The starting design was an antibody Fv modelled against a bacterial DUF4878 domain-containing protein. It sat mainly across the target's β-strands, with heavy-chain CDR-H3 on one side of the site and light-chain CDR-L1 and CDR-L2 on the other.

Target: MAIFMNKKTLFLILAFTFLVSSCGGRLPSTTRSQHLIQHYFKKYAKKYPETIYGQNKLKKVEIENREEIRKHFVSVEAYIVLEDGNLRKIYATLEKKSLGWKFFSWEDATGL

Starting design: VH: EVQLVESGGGVVQPGGSLRLSCAASGFTISSYYMSWIRQAPGKGLEWVSGINRGSGYTYYRDSVKGRFTISRDNSRKTLYLQMNSLRAEDTAVYYCARSVGRFTVRGIFGYWGQGTTVTVSS VL: DIVMTQTPLSLPVTPGEPASISCRSNQDLDIPPFQRSLEWYLQKPGQSPRLLIYKIPIRDSGVPDRFSGSGAGTDFTLRISRVEAEDVGVYYCMQSLEYPLTFGQGTKVDIK

Predicted structure:
Amino acid sequence: MAIFMNKKTLFLILAFTFLVSSCGGRLPSTTRSQHLIQHYFKKYAKKYPETIYGQNKLKKVEIENREEIRKHFVSVEAYIVLEDGNLRKIYATLEKKSLGWKFFSWEDATGL
Amino acid sequence: EVQLVESGGGVVQPGGSLRLSCAASGFTISSYYMSWIRQAPGKGLEWVSGINRGSGYTYYRDSVKGRFTISRDNSRKTLYLQMNSLRAEDTAVYYCARSVGRFTVRGIFGYWGQGTTVTVSS
Amino acid sequence: DIVMTQTPLSLPVTPGEPASISCRSNQDLDIPPFQRSLEWYLQKPGQSPRLLIYKIPIRDSGVPDRFSGSGAGTDFTLRISRVEAEDVGVYYCMQSLEYPLTFGQGTKVDIK
């Protein structure tokens, strides 16, 4: 629905992200968050080919917001863009483990 | 500091109406999933109704659909539960609750008020 | 509706000893995978409920590490590694996978 952000809004989000990380924040980078979510959904698509994710290749993941909810756990608001133009909104949780960040959970938030 | 304070409970006859209020402070009310959860005397917890962040879609347990309406007033920072056609089985302490974070689809209730008591008796 | 069944309903405990509470759902909570839609709440005598654990193992802020959550599918466990006197109260599991949100019946934990 609200698929596009203007450049000013995107810049402010990215600048805020860097400031939180620079101040000792425990947020994964947008690139790391995108990678974890892409990796999970590419595997999901392969295992469940009858789903919309299996029927339509993942084009990209866009990170809209990140929020630390507890030490070592970050909630992520993201959009999954499929090759057919289908857009799915998700809330994901990422967990910081000793070897780095891991994909922990997700839920479909499309329409929210 | 997040605070939730319920009010508006009381004693009412079957078929009557009450409006519960939950005064919220320390956060933007429209940014979080919020809910009413109740507890009948000596019984367990029961989810009653919820309202999504942003768009404000509402959800109800079947036994209250058509009788109860959840709503919010962002300017007054207040969540409401309008209860009509009250029945004896609606007798309970009613809790207001907020999700732990902004990005949850359904409630993970990290914050609770003290509750307000509704008694429906003839 | 998803039915959550707790056992035991009454759990007398001795301080210093471990305790476990079981929560079983009548539906698989892992469909689709990584939903992790299971929470635990504690209601101490005369108090409002308090979130202990969410998304299966995540402890809420200020919850001691003697509390742990585990499980998958239809079977979930809350464990207290060493019970303390302040742990008395009624423990509830809740599924957050679908509406209506549903709690277990509660497990009353009391000192022997």

Numbering runs sequentially along each chain, without an antibody scheme. All structures and changes in binding were computed, not measured.

In CDR-H3, heavy-chain Arg102 formed a salt bridge with target Glu67, while heavy-chain Phe103 and Val105 flanked target Tyr91. Heavy-chain Arg53, in CDR-H2, paired with target Glu77. CDR-L1 hydrogen-bonded to target Tyr40, Phe104 and Trp106, and CDR-L2 lay against target Phe73, Thr93 and Phe104. Each variant was compared with the template, the best design up to that point.

Our calculations indicated that heavy-chain F103S/R106I strongly disfavored complex formation. Heavy-chain Phe103 had covered target Asn65, Glu67, Ser75, Glu77 and Tyr91, whereas heavy-chain Arg106 only grazed target Glu107. The variant could not be placed reliably. Serine would leave the ring's broad footprint bare, a plausible cause, though neither change was tested alone.

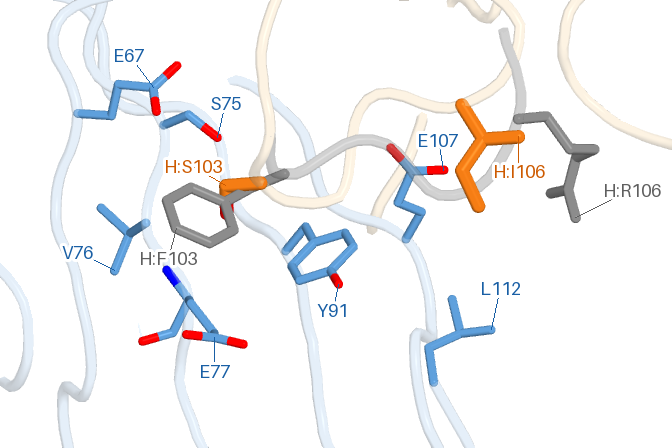
Heavy-chain F103S/R106I, laid onto the earlier pose near target Glu67, Glu77, Tyr91 and Glu107, with old side chains gray, new ones orange and target residues blue. Dashes in these pictures mark polar contacts in a single prediction; only those that persist from model to model count as bonds in the text.

Light-chain F34G/D60W improved predicted affinity and became the template. In CDR-L1, Gly34 gave up the phenylalanine's contact with target Tyr40 but kept the backbone-to-backbone hydrogen bond with target Trp106. In CDR-L2, Trp60 rested against target Arg70, which the aspartate had hardly reached; an indole offers arginine a broad face to lie on. Heavy-chain Val100 also met target Ile69, while light-chain Pro33 and Gln35 lost hydrogen bonds to target Tyr40 and Trp106, respectively. Either change could have supplied the gain.

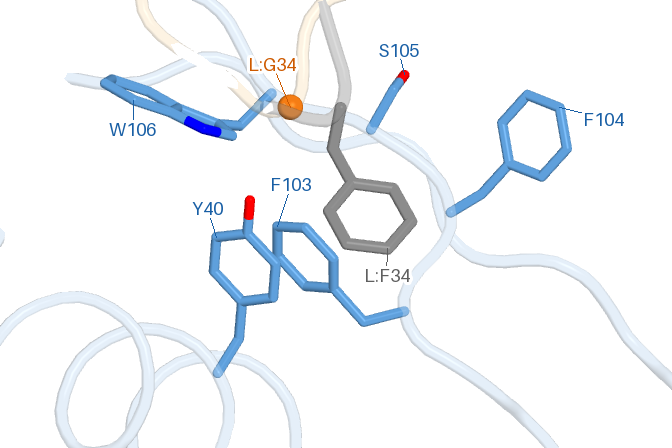
Light-chain F34G beside target Tyr40, Ser105 and Trp106.

Light-chain R36N/W60D was predicted to weaken binding greatly. Light-chain Arg36 had lain along target Phe104 and Ser105 and hydrogen-bonded to the former's backbone. The shorter asparagine reached only Ser105. Restoring light-chain Asp60 removed most of the contact with target Arg70, and heavy-chain Val100 left target Ile69. Both changes may have contributed.

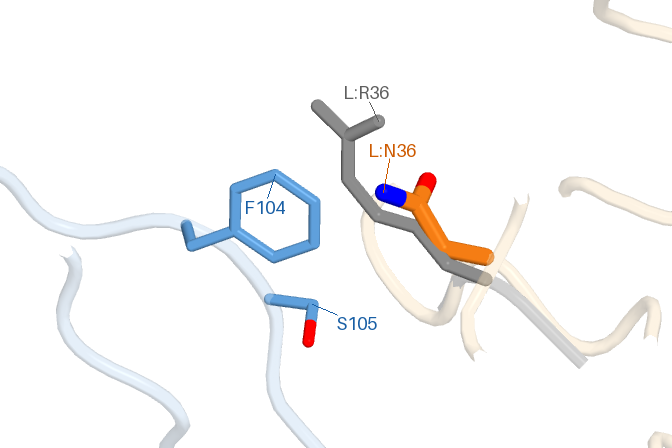
Light-chain R36N beside target Phe104 and Ser105.

In our calculations, heavy-chain F103N with light-chain W60R strongly disfavored the complex. No dependable pose emerged, so the explanation rests on the old contacts. A small amide probably could not cover the patch around target Tyr91, and the new arginine would bring positive charge toward target Arg70.

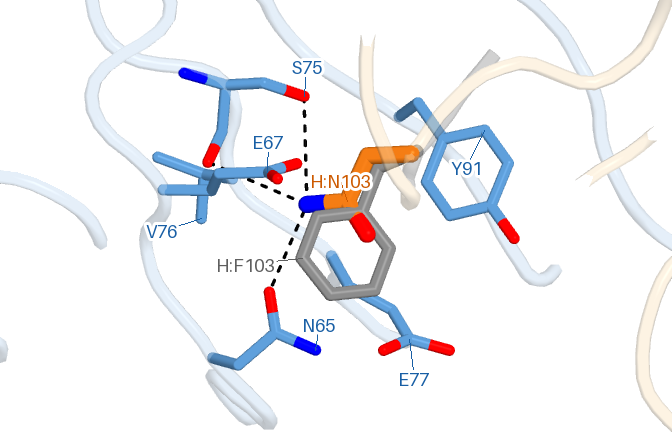
Heavy-chain F103N among target Asn65, Glu67, Ser75, Glu77 and Tyr91.

Heavy-chain F103Y/V105L sharply lowered predicted affinity. The tyrosine kept most of the phenylalanine's neighbors but lost target Ser75. The leucine retained target Glu107, Ala109 and Leu112 but lost Tyr91, and light-chain Tyr54 parted from target Ile69. Both changes were conservative, which suggested that this part of CDR-H3 fitted too closely to accept extra bulk at one or both positions.

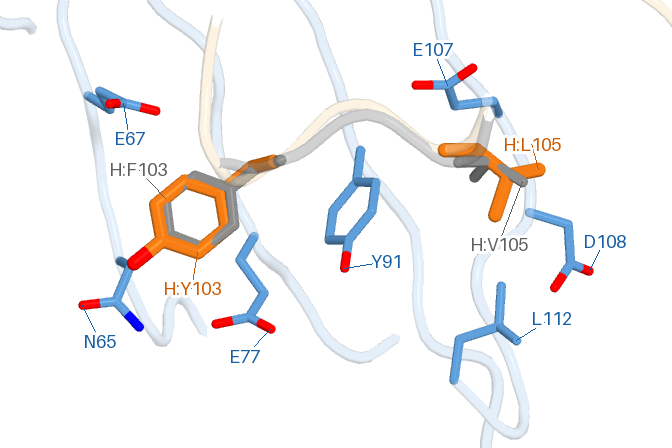
Heavy-chain F103Y/V105L near target Glu67, Tyr91, Glu107 and Leu112.

Light-chain G34P weakened binding in the model. The proline kept the backbone hydrogen bond with target Trp106 and added contacts with target Tyr40, Phe103, Ser105 and Trp106, although light-chain Pro33 lost target Tyr44. More contact did not help here. A third consecutive proline may have restricted a loop that benefited from glycine's freedom.

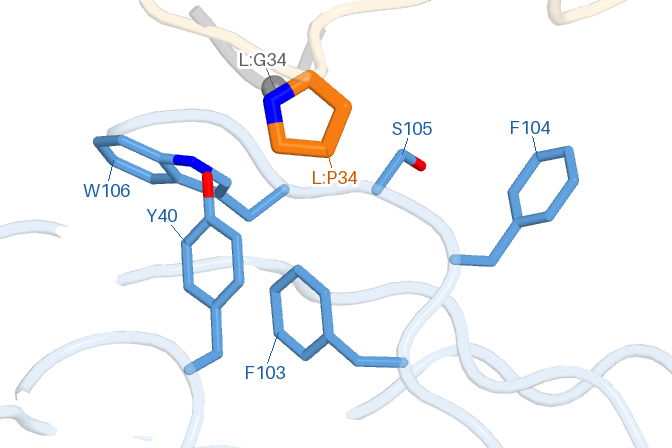
Light-chain G34P beside target Tyr40, Phe103, Ser105 and Trp106.

The calculations indicated that heavy-chain Y57S favored complex formation, and it was carried into the template. Neither tyrosine nor serine at this CDR-H2 position held a lasting contact with the target, so the contacts did not explain the gain.

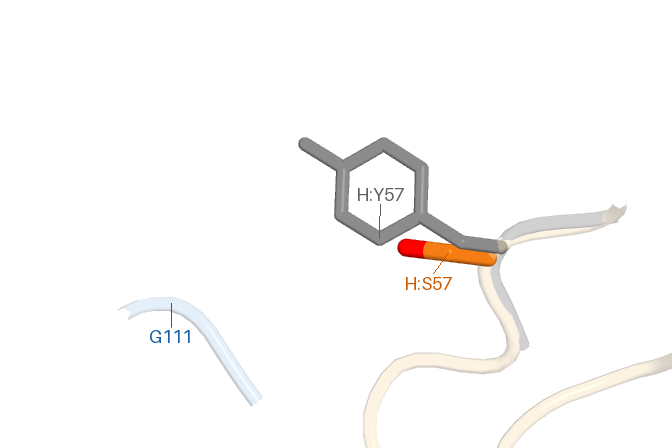
Heavy-chain Y57S, shown with target Gly111.

Heavy-chain N52E left predicted affinity about as it was and was not kept. In the template, this CDR-H2 asparagine only brushed target Leu112. The longer glutamate made fuller contact, but a carboxylate has little to gain from leucine.

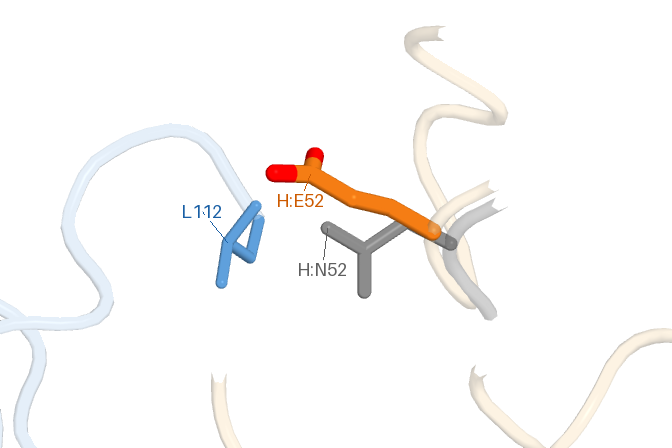
Heavy-chain N52E beside target Leu112.

Light-chain W60Y was predicted to weaken binding. The smaller ring scarcely reached target Arg70. Light-chain Tyr54 also lost that arginine, heavy-chain Val100 lost target Ile69, and light-chain Arg59 came close to the like charge of target Arg70. A new contact between light-chain Lys55 and target Phe104 did not compensate. This single change suggested that tryptophan's size mattered as well as its aromatic character.

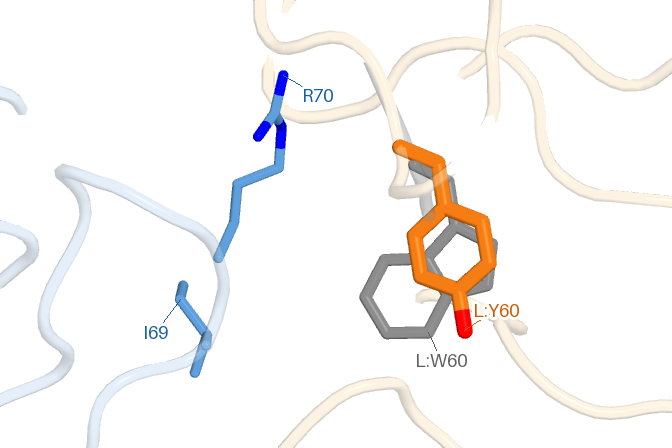
Light-chain W60Y near target Ile69 and Arg70.

By calculation, heavy-chain F103Q/R106W strongly disfavored complex formation. The glutamine found no stable contact where the phenylalanine had been, and the tryptophan, like the arginine before it, only skimmed target Glu107. Heavy-chain Val100 and Arg102 lost close contact with target Ile69 and Glu67, respectively, and light-chain Tyr54 left target Arg70. The missing phenyl ring was again the likelier cause, though it was not isolated.

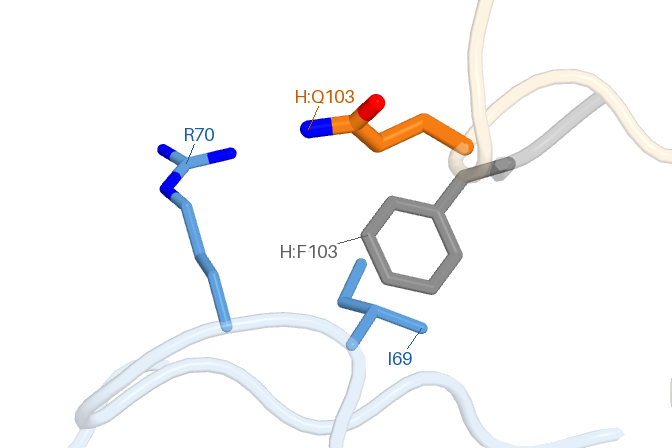
Heavy-chain F103Q, with the old binder laid onto the new pose and target Ile69 and Arg70 drawn.

Heavy-chain N52T left computed affinity essentially unchanged, so the template stayed. Threonine sat more closely against target Leu112 than asparagine had, as glutamate also did. With two quite different side chains making little difference, this contact appeared to be peripheral.

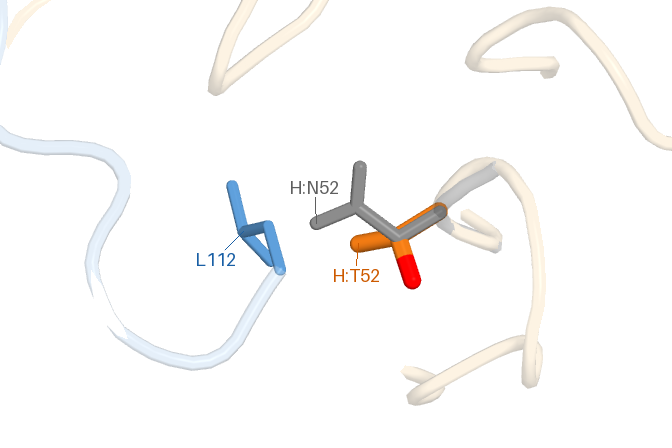
Heavy-chain N52T beside target Leu112.

Heavy-chain Y32K with light-chain Q35I weakened modelled binding by a wide margin. The CDR-H1 lysine remained at the fringe of target Glu67 and formed no salt bridge. The CDR-L1 isoleucine pressed against target Trp106 and Glu107, which the glutamine had only grazed. Heavy-chain Arg53 and light-chain Pro33 gained hydrogen bonds to target Tyr91 and Tyr40, respectively, but heavy-chain Val100 lost target Ile69 and light-chain Trp60 lost target Arg70. The Fv may have shifted, though the contacts did not show which change was responsible.

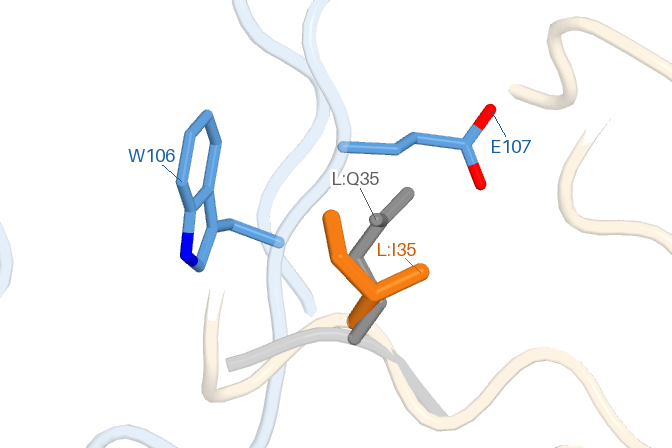
Light-chain Q35I beside target Trp106 and Glu107.

Our calculations showed heavy-chain V100W/V105R strongly disfavoring the complex. The tryptophan still touched target Ile69. The arginine lost target Ala109 but hydrogen-bonded to the backbone of target Glu107 and Asp108, and heavy-chain Thr104 also bonded to Glu107. Across the site, light-chain Pro33 moved toward target Thr51, and light-chain Pro33, Gly34 and Arg36 lost their hydrogen bonds to target Trp106 and Phe104. Added bulk in CDR-H3 may have levered CDR-L1 off that strand.

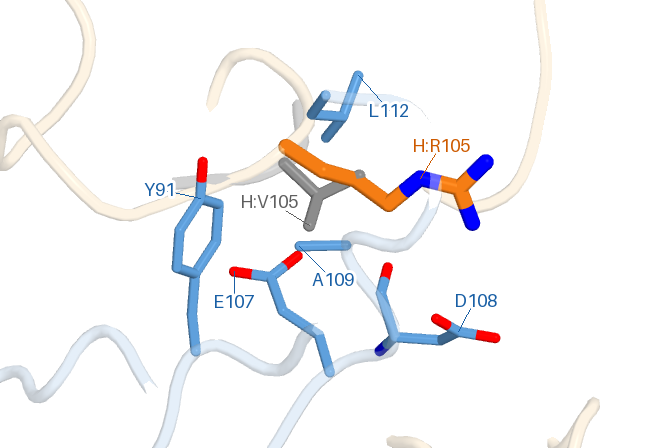
Heavy-chain V105R among target Tyr91, Glu107, Asp108, Ala109 and Leu112.

Heavy-chain S99T/T104F raised predicted affinity and became the template. Heavy-chain position 99 had no steady target contact before or after. Heavy-chain Thr104 had lightly touched target Tyr91 and Glu107, whereas the phenylalanine settled onto target Ile69 and Ser75, taking over the latter from heavy-chain Phe103. Heavy-chain Arg53 gained a hydrogen bond to target Tyr91, while light-chain Tyr54 and Trp60 left target Arg70. Covering the hydrophobic isoleucine with a ring was a plausible benefit, but the threonine could have helped by shaping CDR-H3.

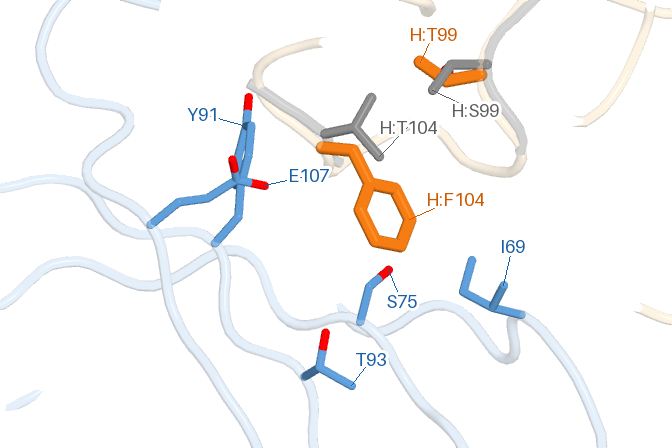
Heavy-chain S99T/T104F near target Ile69, Ser75, Tyr91 and Glu107.

Heavy-chain Y32F with light-chain I58T was predicted to weaken binding severely. The CDR-H1 ring stayed marginal to target Glu67. The smaller, more polar CDR-L2 threonine kept target Phe73 and Phe104 but lost Arg70. Heavy-chain Phe103 regained target Ser75, but heavy-chain Val100 left target Ile69, and light-chain Pro33 and Gly34 again lost their backbone bonds to target Trp106. Poorer hydrophobic fit in CDR-L2 may have unsettled the light chain, although a role for the heavy-chain change could not be excluded.

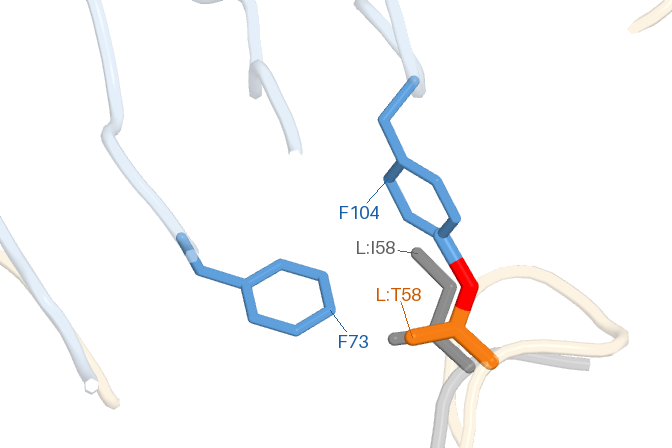
Light-chain I58T near target Phe73 and Phe104, with the old binder laid onto the new pose.

The best design overall carried light-chain F34G/D60W and heavy-chain Y57S/S99T/T104F. It was predicted to bind far better than the start, with a confidently modelled interface.

Final design: VH: EVQLVESGGGVVQPGGSLRLSCAASGFTISSYYMSWIRQAPGKGLEWVSGINRGSGSTYYRDSVKGRFTISRDNSRKTLYLQMNSLRAEDTAVYYCARTVGRFFVRGIFGYWGQGTTVTVSS VL: DIVMTQTPLSLPVTPGEPASISCRSNQDLDIPPGQRSLEWYLQKPGQSPRLLIYKIPIRWSGVPDRFSGSGAGTDFTLRISRVEAEDVGVYYCMQSLEYPLTFGQGTKVDIK

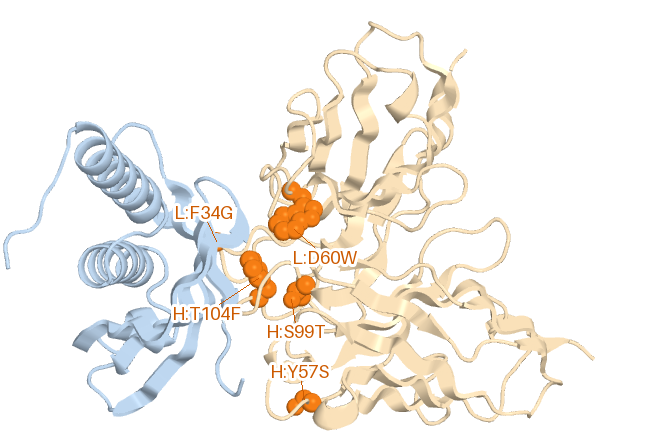
The final complex, with the target pale blue, the binder pale orange and side chains differing from the start as orange spheres.

On the heavy-chain side, the predictions favored Phe103 and a compact Val105 around target Tyr91, with Phe104 and Val100 covering target Ile69. Heavy-chain Arg102 and Arg53 supplied salt bridges to target Glu67 and Glu77, though neither was varied. Heavy-chain position 57 did better with serine than tyrosine, and position 52 tolerated glutamate and threonine.

On the light-chain side, they favored a flexible Gly34 bonded to the backbone of target Trp106, a long Arg36 reaching the backbone of target Phe104, and a hydrophobic Ile58 against target Phe73 and Phe104. Light-chain position 60 preferred a large tryptophan near target Ile69 and Arg70, and it finished against Ile69.

The predictions argued against polar replacements for heavy-chain Phe103, larger residues at heavy-chain position 105, proline at light-chain position 34, and changes that pulled CDR-L1 away from target Trp106. Much of this evidence came from paired changes, so the single-position preferences were clearest at light-chain positions 34 and 60 and heavy-chain positions 52 and 57.